# A nanobody against an ATP cone domain

Our target is the ATP cone domain-containing protein from Pseudomonas syringae group genomosp. 7.

Target sequence: FERVQLRELMVIKKTGRKVPFNRDKLVRSFEVALRKRPVERDRIERAVSGIVRRLESSGETEISCEQIGLQVLEAMKSLDDVGFVRYAS

Starting nanobody, numbered sequentially along the chain: QVQLQESGGGLVQAGGSLRLSCAASGRLSSITVYGWFRQAPGKEREFVAAVASTTDLTYNADSVKGRFTISRDNAKNTVSLQMNSLKPEDTAVYYCAAIRVAFDEPRGEHYWGQGTQVTVSS

Predicted structure:
């Protein structure tokens, strides 16, 4: 398998601008969508780690913010339906 | 630009069924979610159902769970809503939505159709 370290991954923004991937921003996406929801922190951390593993194992050095958004959406559906709707909306 | 056109609305008796369809056109490559929303007179627009653009992952609001089914036809860029066991409280204008959900952005961008009326008589 070919892996790319997270510090090497670039996110392609809506404008076409490229910025480094930031794991803390991924965690924050879940925290905002799941605020006051009955979802344990451990489940959130495992979801984030799963996404990170998929990004690392993909071999891509660049990924669109929409592609990461889809992965967040999929993980959110497994965690909490209300969080899914909040993130999709 | 994304353009959406709903069809299939109409009048139906309680307990009946309708199938709504939404044709999507334009720049669809950035769209991550297709959905249906509805708005009854004097009420705010509410979420009904959603489907991811590149997988078959779906979600239904609790009020329609088990009665409504959202689906996509990837080849035709259409999104459908099968509505079964309709109730008078399902009466509303139904809107198709195409949504760009993106990581690290505060809100998704929404594109809306013009809506199609569904009326359920008791």
């Amino acid at each position: 398998f070919e892996r790319v370290q997270l510090r090497e991954l670039m996110v392609i923004k809506k404008t076409g601008r490229k910025v480094p991937f930031n794991r803390d921003k991924l965690v924050r996406s879940f925290e905002v969508a799941l605020r006051k929801r009955p979802v344990e922190r451990d489940r959130i951390e495992r979801a984030v780690s799963g996404i990170v593993r998929r990004l690392e194992s993909s071999g891509e050095t660049e990924i669109s913010c929409e592609q990461i958004g889809l992965q967040v959406l999929e993980a959110m559906k497994s965690l909490d339906d209300v969080g899914f709707v909040r993130y999709a909306s | 630009q994304v353009q959406l056109q709903e069809s299939g609305g109409g009048l139906v008796q309680a307990g009946g069924s309708l199938r709504l369809s939404c044709a999507a056109s334009g720049r669809l490559s950035s769209i991550t979610v297709y959905g249906w929303f509805r708005q009854a007179p004097g009420k705010e627009r509410e979420f009904v159902a959603a489907v991811a653009s590149t997988t078959d992952l779906t979600y239904n609001a609790d009020s329609v769970k088990g009665r409504f089914t959202i689906s996509r036809d990837n080849a035709k860029n259409t999104v459908s809503l099968q509505m079964n066991s309709l109730k008078p409280e399902d009466t509303a204008v139904y809107y198709c939505a195409a949504i760009r959900v993106a990581f690290d952005e505060p809100r998704g961008e929404h594109y809306w159709g013009q809506g199609t009326q569904v009326t359920v008589s008791s």

Every structure and outcome here is computed rather than measured, with each mutation's effect inferred from a predicted interface.

## The CDR3 loop

We begin in CDR3 with His110Ser, which is predicted to be beneficial for binding. The histidine rests against target Ser89, whereas the serine has no stable partner. Nearby, binder Val101 trades target Ala88 for Gly69, and binder Phe103 reaches target Val11. Perhaps the smaller side chain lets the loop settle differently. This mutant becomes the current lead.

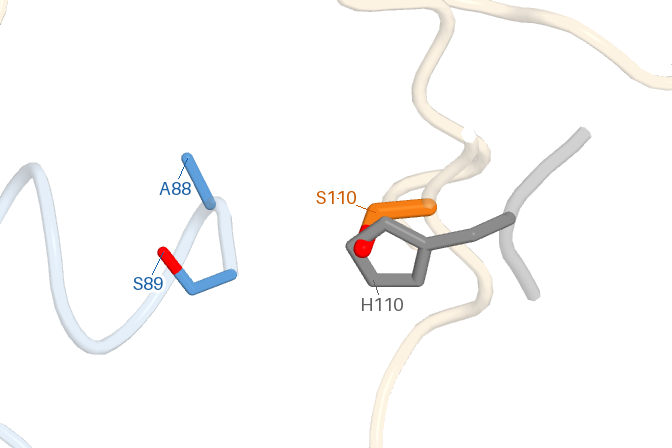
His110Ser beside target Ala88 and Ser89, with the old side chain gray, the new one orange and target residues blue. The close-ups each come from a single predicted structure, whose polar contacts are dashed; only those that persist from model to model count as bonds in the text.

Next is Arg100Lys, which the prediction places below the current lead. Arginine lies against target Lys14 and Glu66 and forms a salt bridge with the glutamate. Lysine keeps the charge but holds neither contact, suggesting that arginine's reach and broad guanidinium group matter. We keep arginine.

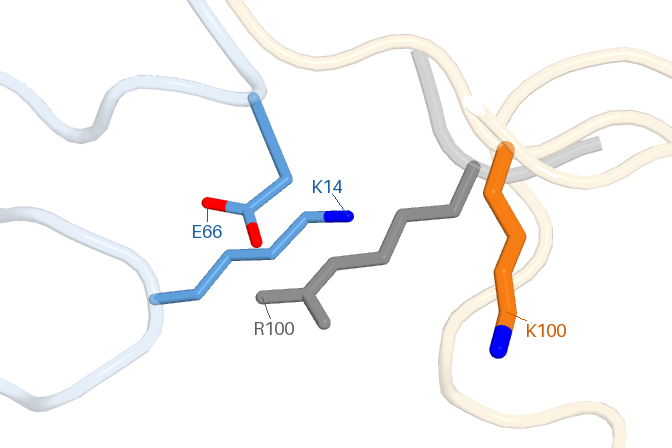
Arg100Lys with target Lys14 and Glu66.

With Asp104Asn, affinity is expected to decrease. Asparagine preserves the backbone hydrogen bond to target Lys13 and the packing against target Lys25, but it loses the salt bridges to both. Since the two side chains are so similar in shape, charge is the likely explanation, and aspartate stays.

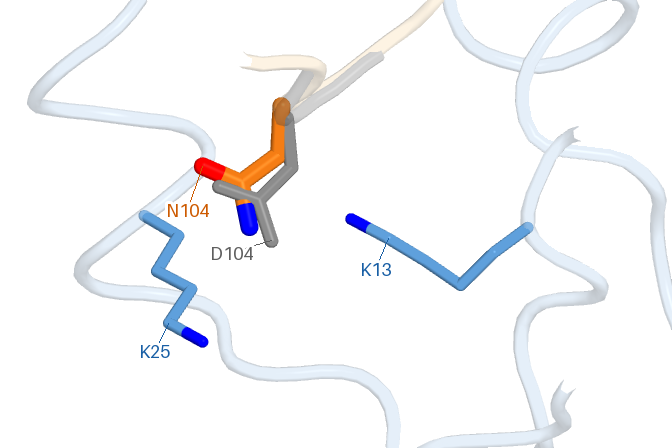
Asp104Asn with target Lys13 and Lys25.

Per the model, Phe103Leu probably impairs recognition severely. The phenylalanine sits among target Val11, Phe21, Lys25, Leu26, Cys65 and Ile68, its backbone hydrogen-bonded to that of Cys65. With leucine, the nanobody cannot be placed reliably. This largely hydrophobic pocket seems to need an aromatic ring, so we drop the mutant.

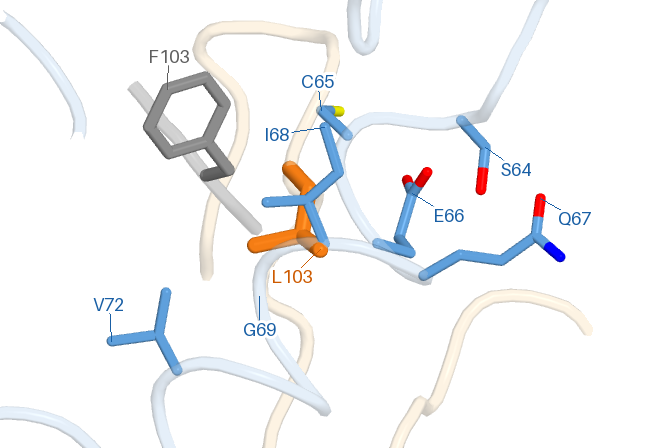
Phe103Leu laid onto the earlier pose, near target Cys65, Ile68, Gly69 and Val72.

After Phe103Tyr, modelled binding moves sharply upward. The ring keeps most of its neighbours, and the backbone bond to target Cys65 survives. The new hydroxyl bonds to the backbone of target Asn22, and a backbone hydrogen bond to target Ser29 appears. Tyrosine plausibly fills the pocket while satisfying a polar group at its edge.

The surrounding loop adjusts too. Binder Ala102 and Gly108 gain backbone hydrogen bonds with target Tyr87, and binder Pro106 meets target Val32. In exchange, binder Asp104 loses its backbone bond to target Lys13 and its salt bridge to Lys25, while binder Glu105 loses a salt bridge to that same Lys13. We carry tyrosine forward alongside Ser110.

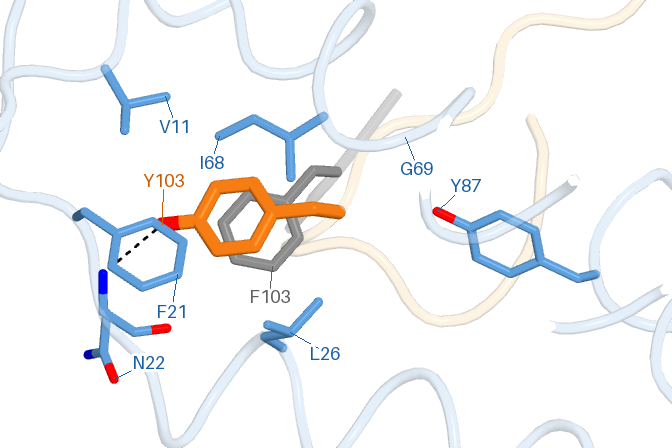
Phe103Tyr among target Val11, Phe21, Asn22, Leu26 and Ile68.

For predicted binding, Glu105Ala is harmful. The glutamate now only grazes target Ser29 and Tyr87, and alanine still brushes Tyr87. Neighbouring binder residues even gain some packing, so the contacts do not explain the loss. Glutamate stays.

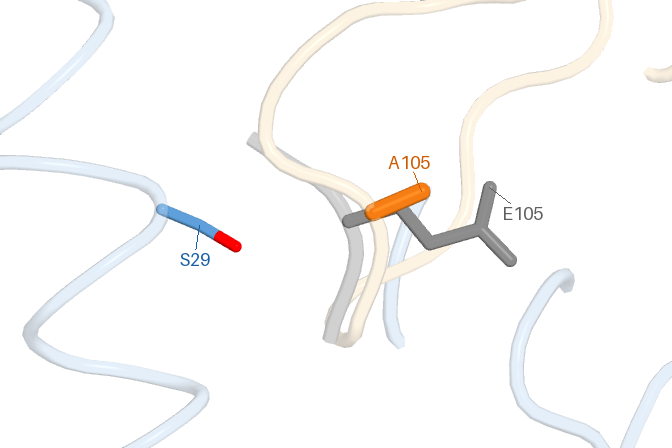
Glu105Ala beside target Ser29.

## Around target Leu70 and Tyr87

In CDR2, Ala52Leu comes out level with the current lead in the prediction. Either side chain leans on Leu70, in a target helix. The extra bulk finds no additional partner, which may be why it adds nothing, and we retain alanine.

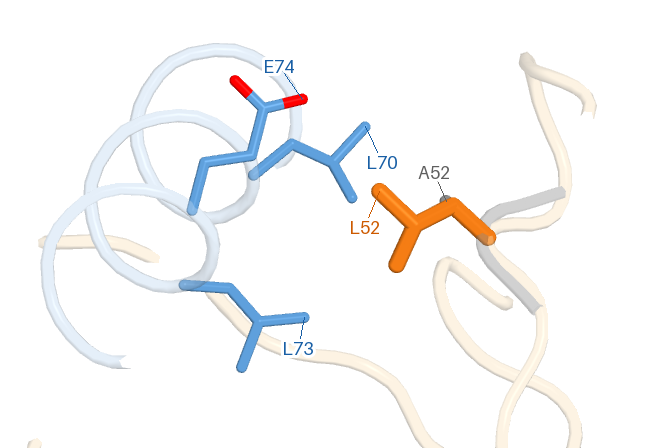
Ala52Leu with target Leu70, Leu73 and Glu74.

If we make Gly108Phe in CDR3, predicted affinity falls steeply. The glycine forms a backbone-to-backbone hydrogen bond with target Tyr87, while the mutant yields no trustworthy complex. Such a close approach may leave no room for a ring, or may require glycine's unusual backbone freedom. We keep glycine.

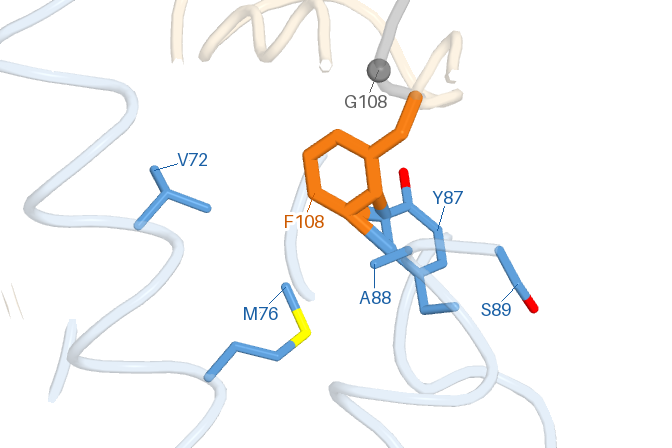
Gly108Phe near target Val72, Met76, Tyr87 and Ala88.

Over in CDR1, the model suggests that Thr32Asn enhances recognition. Threonine simply rests against target Glu66 and Leu70. Asparagine keeps the Leu70 contact and hydrogen-bonds to the backbone of Glu66, while binder Val101 also reaches Leu70. A neutral amide that can donate this bond appears to suit the site, and Asn32 joins the current lead.

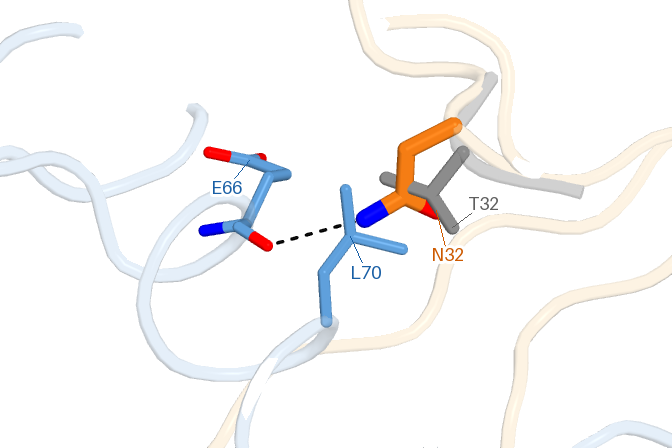
Thr32Asn with target Glu66 and Leu70.

## The CDR3 tip and its pocket

Following Glu105Asp, computed binding moves downward. The shorter acid loses its faint contacts with target Ser29 and Tyr87. Elsewhere, binder Val101 leaves target Ala88, and binder Asp104 leaves target Lys25. Alanine also fares worse here, so length may matter, although such light contacts are thin evidence. We stay with glutamate.

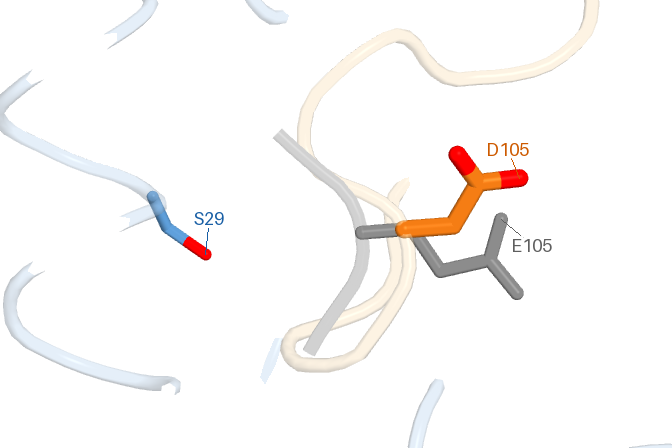
Glu105Asp beside target Ser29.

Tyr103Thr is predicted to be very harmful to binding. Where tyrosine fills the pocket and reaches the backbone of target Asn22, threonine leaves the model without a convincing arrangement. It offers a hydroxyl, but presumably on far too short a side chain, and like leucine it lacks the ring. Tyrosine remains.

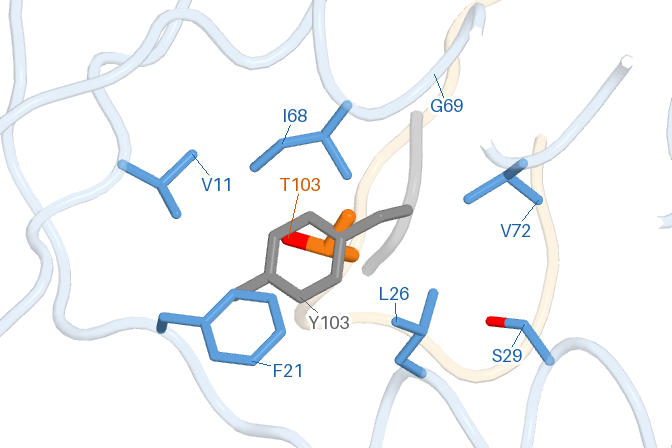
Tyr103Thr among target Val11, Phe21, Leu26, Ser29 and Ile68.

Next door, the calculation puts Ala102Thr below the current lead. Threonine preserves alanine's contact with target Cys65 and its backbone bond to target Tyr87, and even adds a hydrogen bond to the Cys65 backbone. These contacts do not account for the decline, though a branched side chain might strain the loop. We keep alanine.

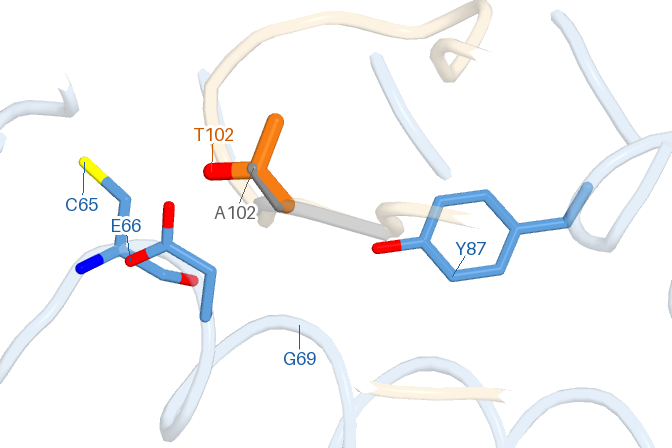
Ala102Thr with target Cys65, Glu66, Gly69 and Tyr87.

## CDR1 and CDR2 along the target helix

With Asn32Asp in CDR1, we expect affinity to decrease greatly. Aspartate touches target Cys65 and Glu66, but loses the Leu70 contact and the hydrogen bond to the Glu66 backbone. The nanobody shifts, and its framework Phe47 parts from target Phe84. The likely trouble is that a carboxylate cannot donate that bond and brings negative charge beside a glutamate. Asparagine stays.

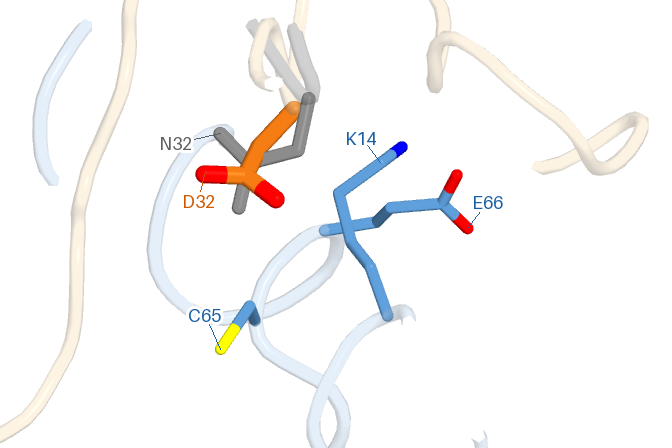
Asn32Asp near target Lys14, Cys65 and Glu66, with the old binder laid onto the new pose.

Per the model, Thr54Met in CDR2 probably leaves recognition intact. Threonine only skims target Leu70, while methionine stretches across Glu66, Gln67 and Leu70. The cost of ordering a flexible side chain may cancel the added packing. The current lead is unchanged.

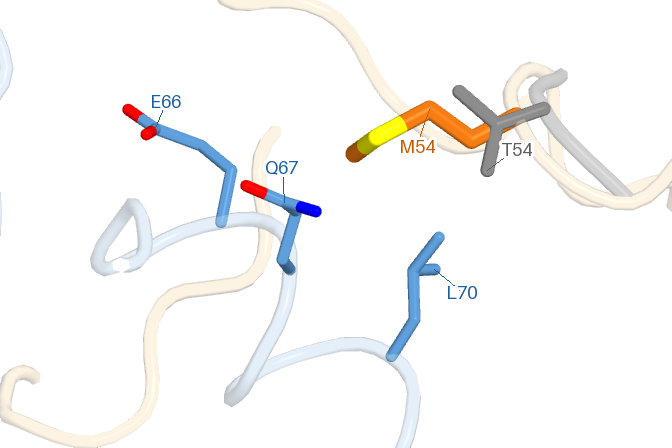
Thr54Met with target Glu66, Gln67 and Leu70.

## The flanks of CDR3

After Asp104Thr, predicted binding moves far downward. Aspartate pairs with target Lys13 and lies against Lys25, whereas threonine keeps just a glancing contact with Lys25. Both neutral replacements lose ground, which supports a need for negative charge beside these lysines. We retain aspartate.

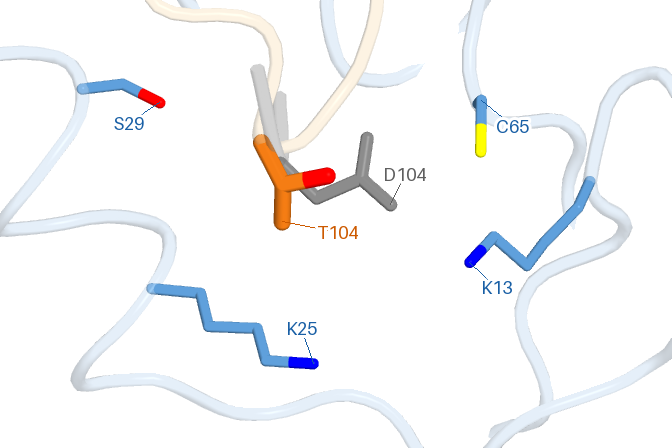
Asp104Thr with target Lys13, Lys25, Ser29 and Cys65.

For modelled binding, Pro106Lys is highly damaging. Proline sits against target Val32; lysine finds no lasting partner, and the nanobody docks differently. Proline may supply both a hydrophobic contact and a restraint on the loop's shape, and it stays.

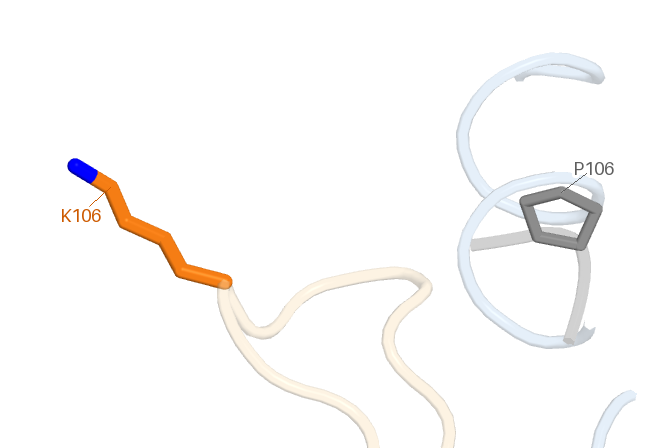
Pro106Lys, with the old binder laid onto the new pose and no target residue close enough to draw.

The prediction ranks Tyr111Lys about even with the current lead. Tyrosine scarcely reaches target Lys14, and the new lysine makes no consistent contact, so there seems to be little at stake here. We leave tyrosine in place.

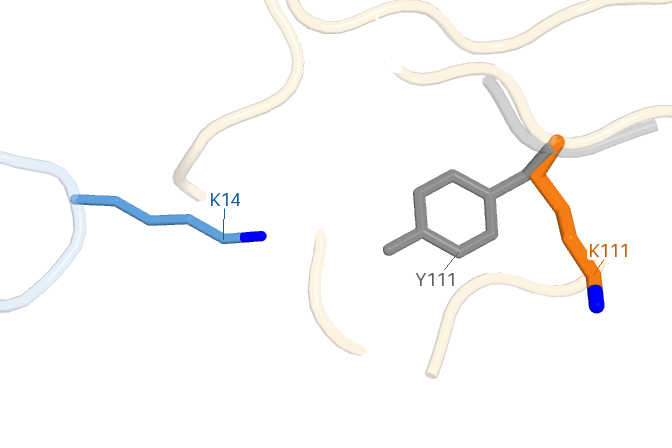
Tyr111Lys beside target Lys14.

In the event of Arg100Gly, affinity is expected to drop sharply. Removing the side chain takes away the packing against target Lys14 and the salt bridge with target Glu66, and no dependable complex emerges. Glycine may also loosen the loop, which would fit a heavier penalty than we see with lysine. Arginine stays.

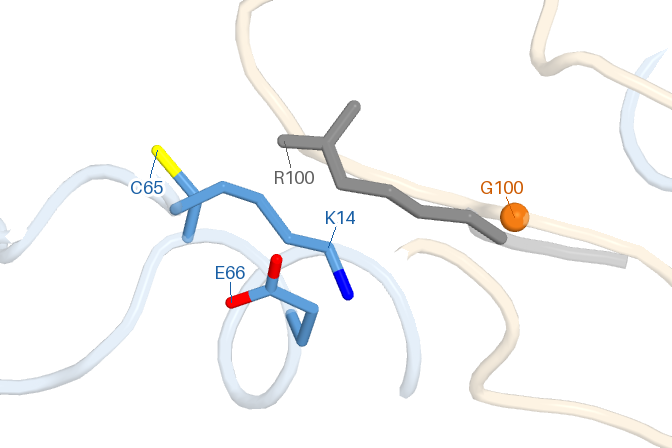
Arg100Gly with target Lys14, Cys65 and Glu66.

## The whole interface

Our best design combines His110Ser, Phe103Tyr and Thr32Asn. It is predicted to bind far better than the starting nanobody, and its interface is modelled with confidence.

Its sequence is: QVQLQESGGGLVQAGGSLRLSCAASGRLSSINVYGWFRQAPGKEREFVAAVASTTDLTYNADSVKGRFTISRDNAKNTVSLQMNSLKPEDTAVYYCAAIRVAYDEPRGESYWGQGTQVTVSS

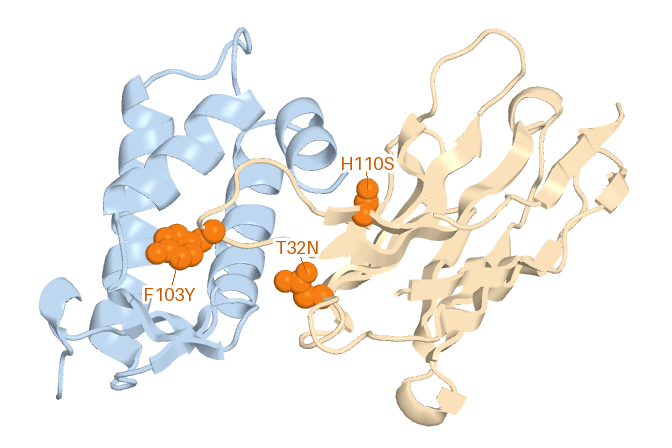
The final complex, with the target pale blue, the binder pale orange and side chains that differ from the start as orange spheres.

So what does this target want? Above all, the predictions favor an aromatic residue at binder position 103, preferably tyrosine, which occupies the hydrophobic pocket and bonds to the backbone of target Asn22. Around it they favor binder Arg100 facing target Glu66, and binder Asp104 facing target Lys13. In CDR1, they prefer a neutral hydrogen-bond donor, Asn32.

They also favor residues that appear to preserve the fit of CDR3: small Ala102, Gly108 and Ser110, rigid Pro106 and, for less clear reasons, Glu105. Binder Phe47 and Tyr59 cover target Phe84, and binder Glu109 pairs with target Lys14, but no mutant tests those contacts.

Extra bulk at binder positions 52 and 54 brings no predicted gain. The changes to avoid, by these predictions, are losing the ring at 103, neutralizing 104, placing an acid at 32, enlarging 102 or 108, and replacing Pro106 or Arg100, the latter even with lysine.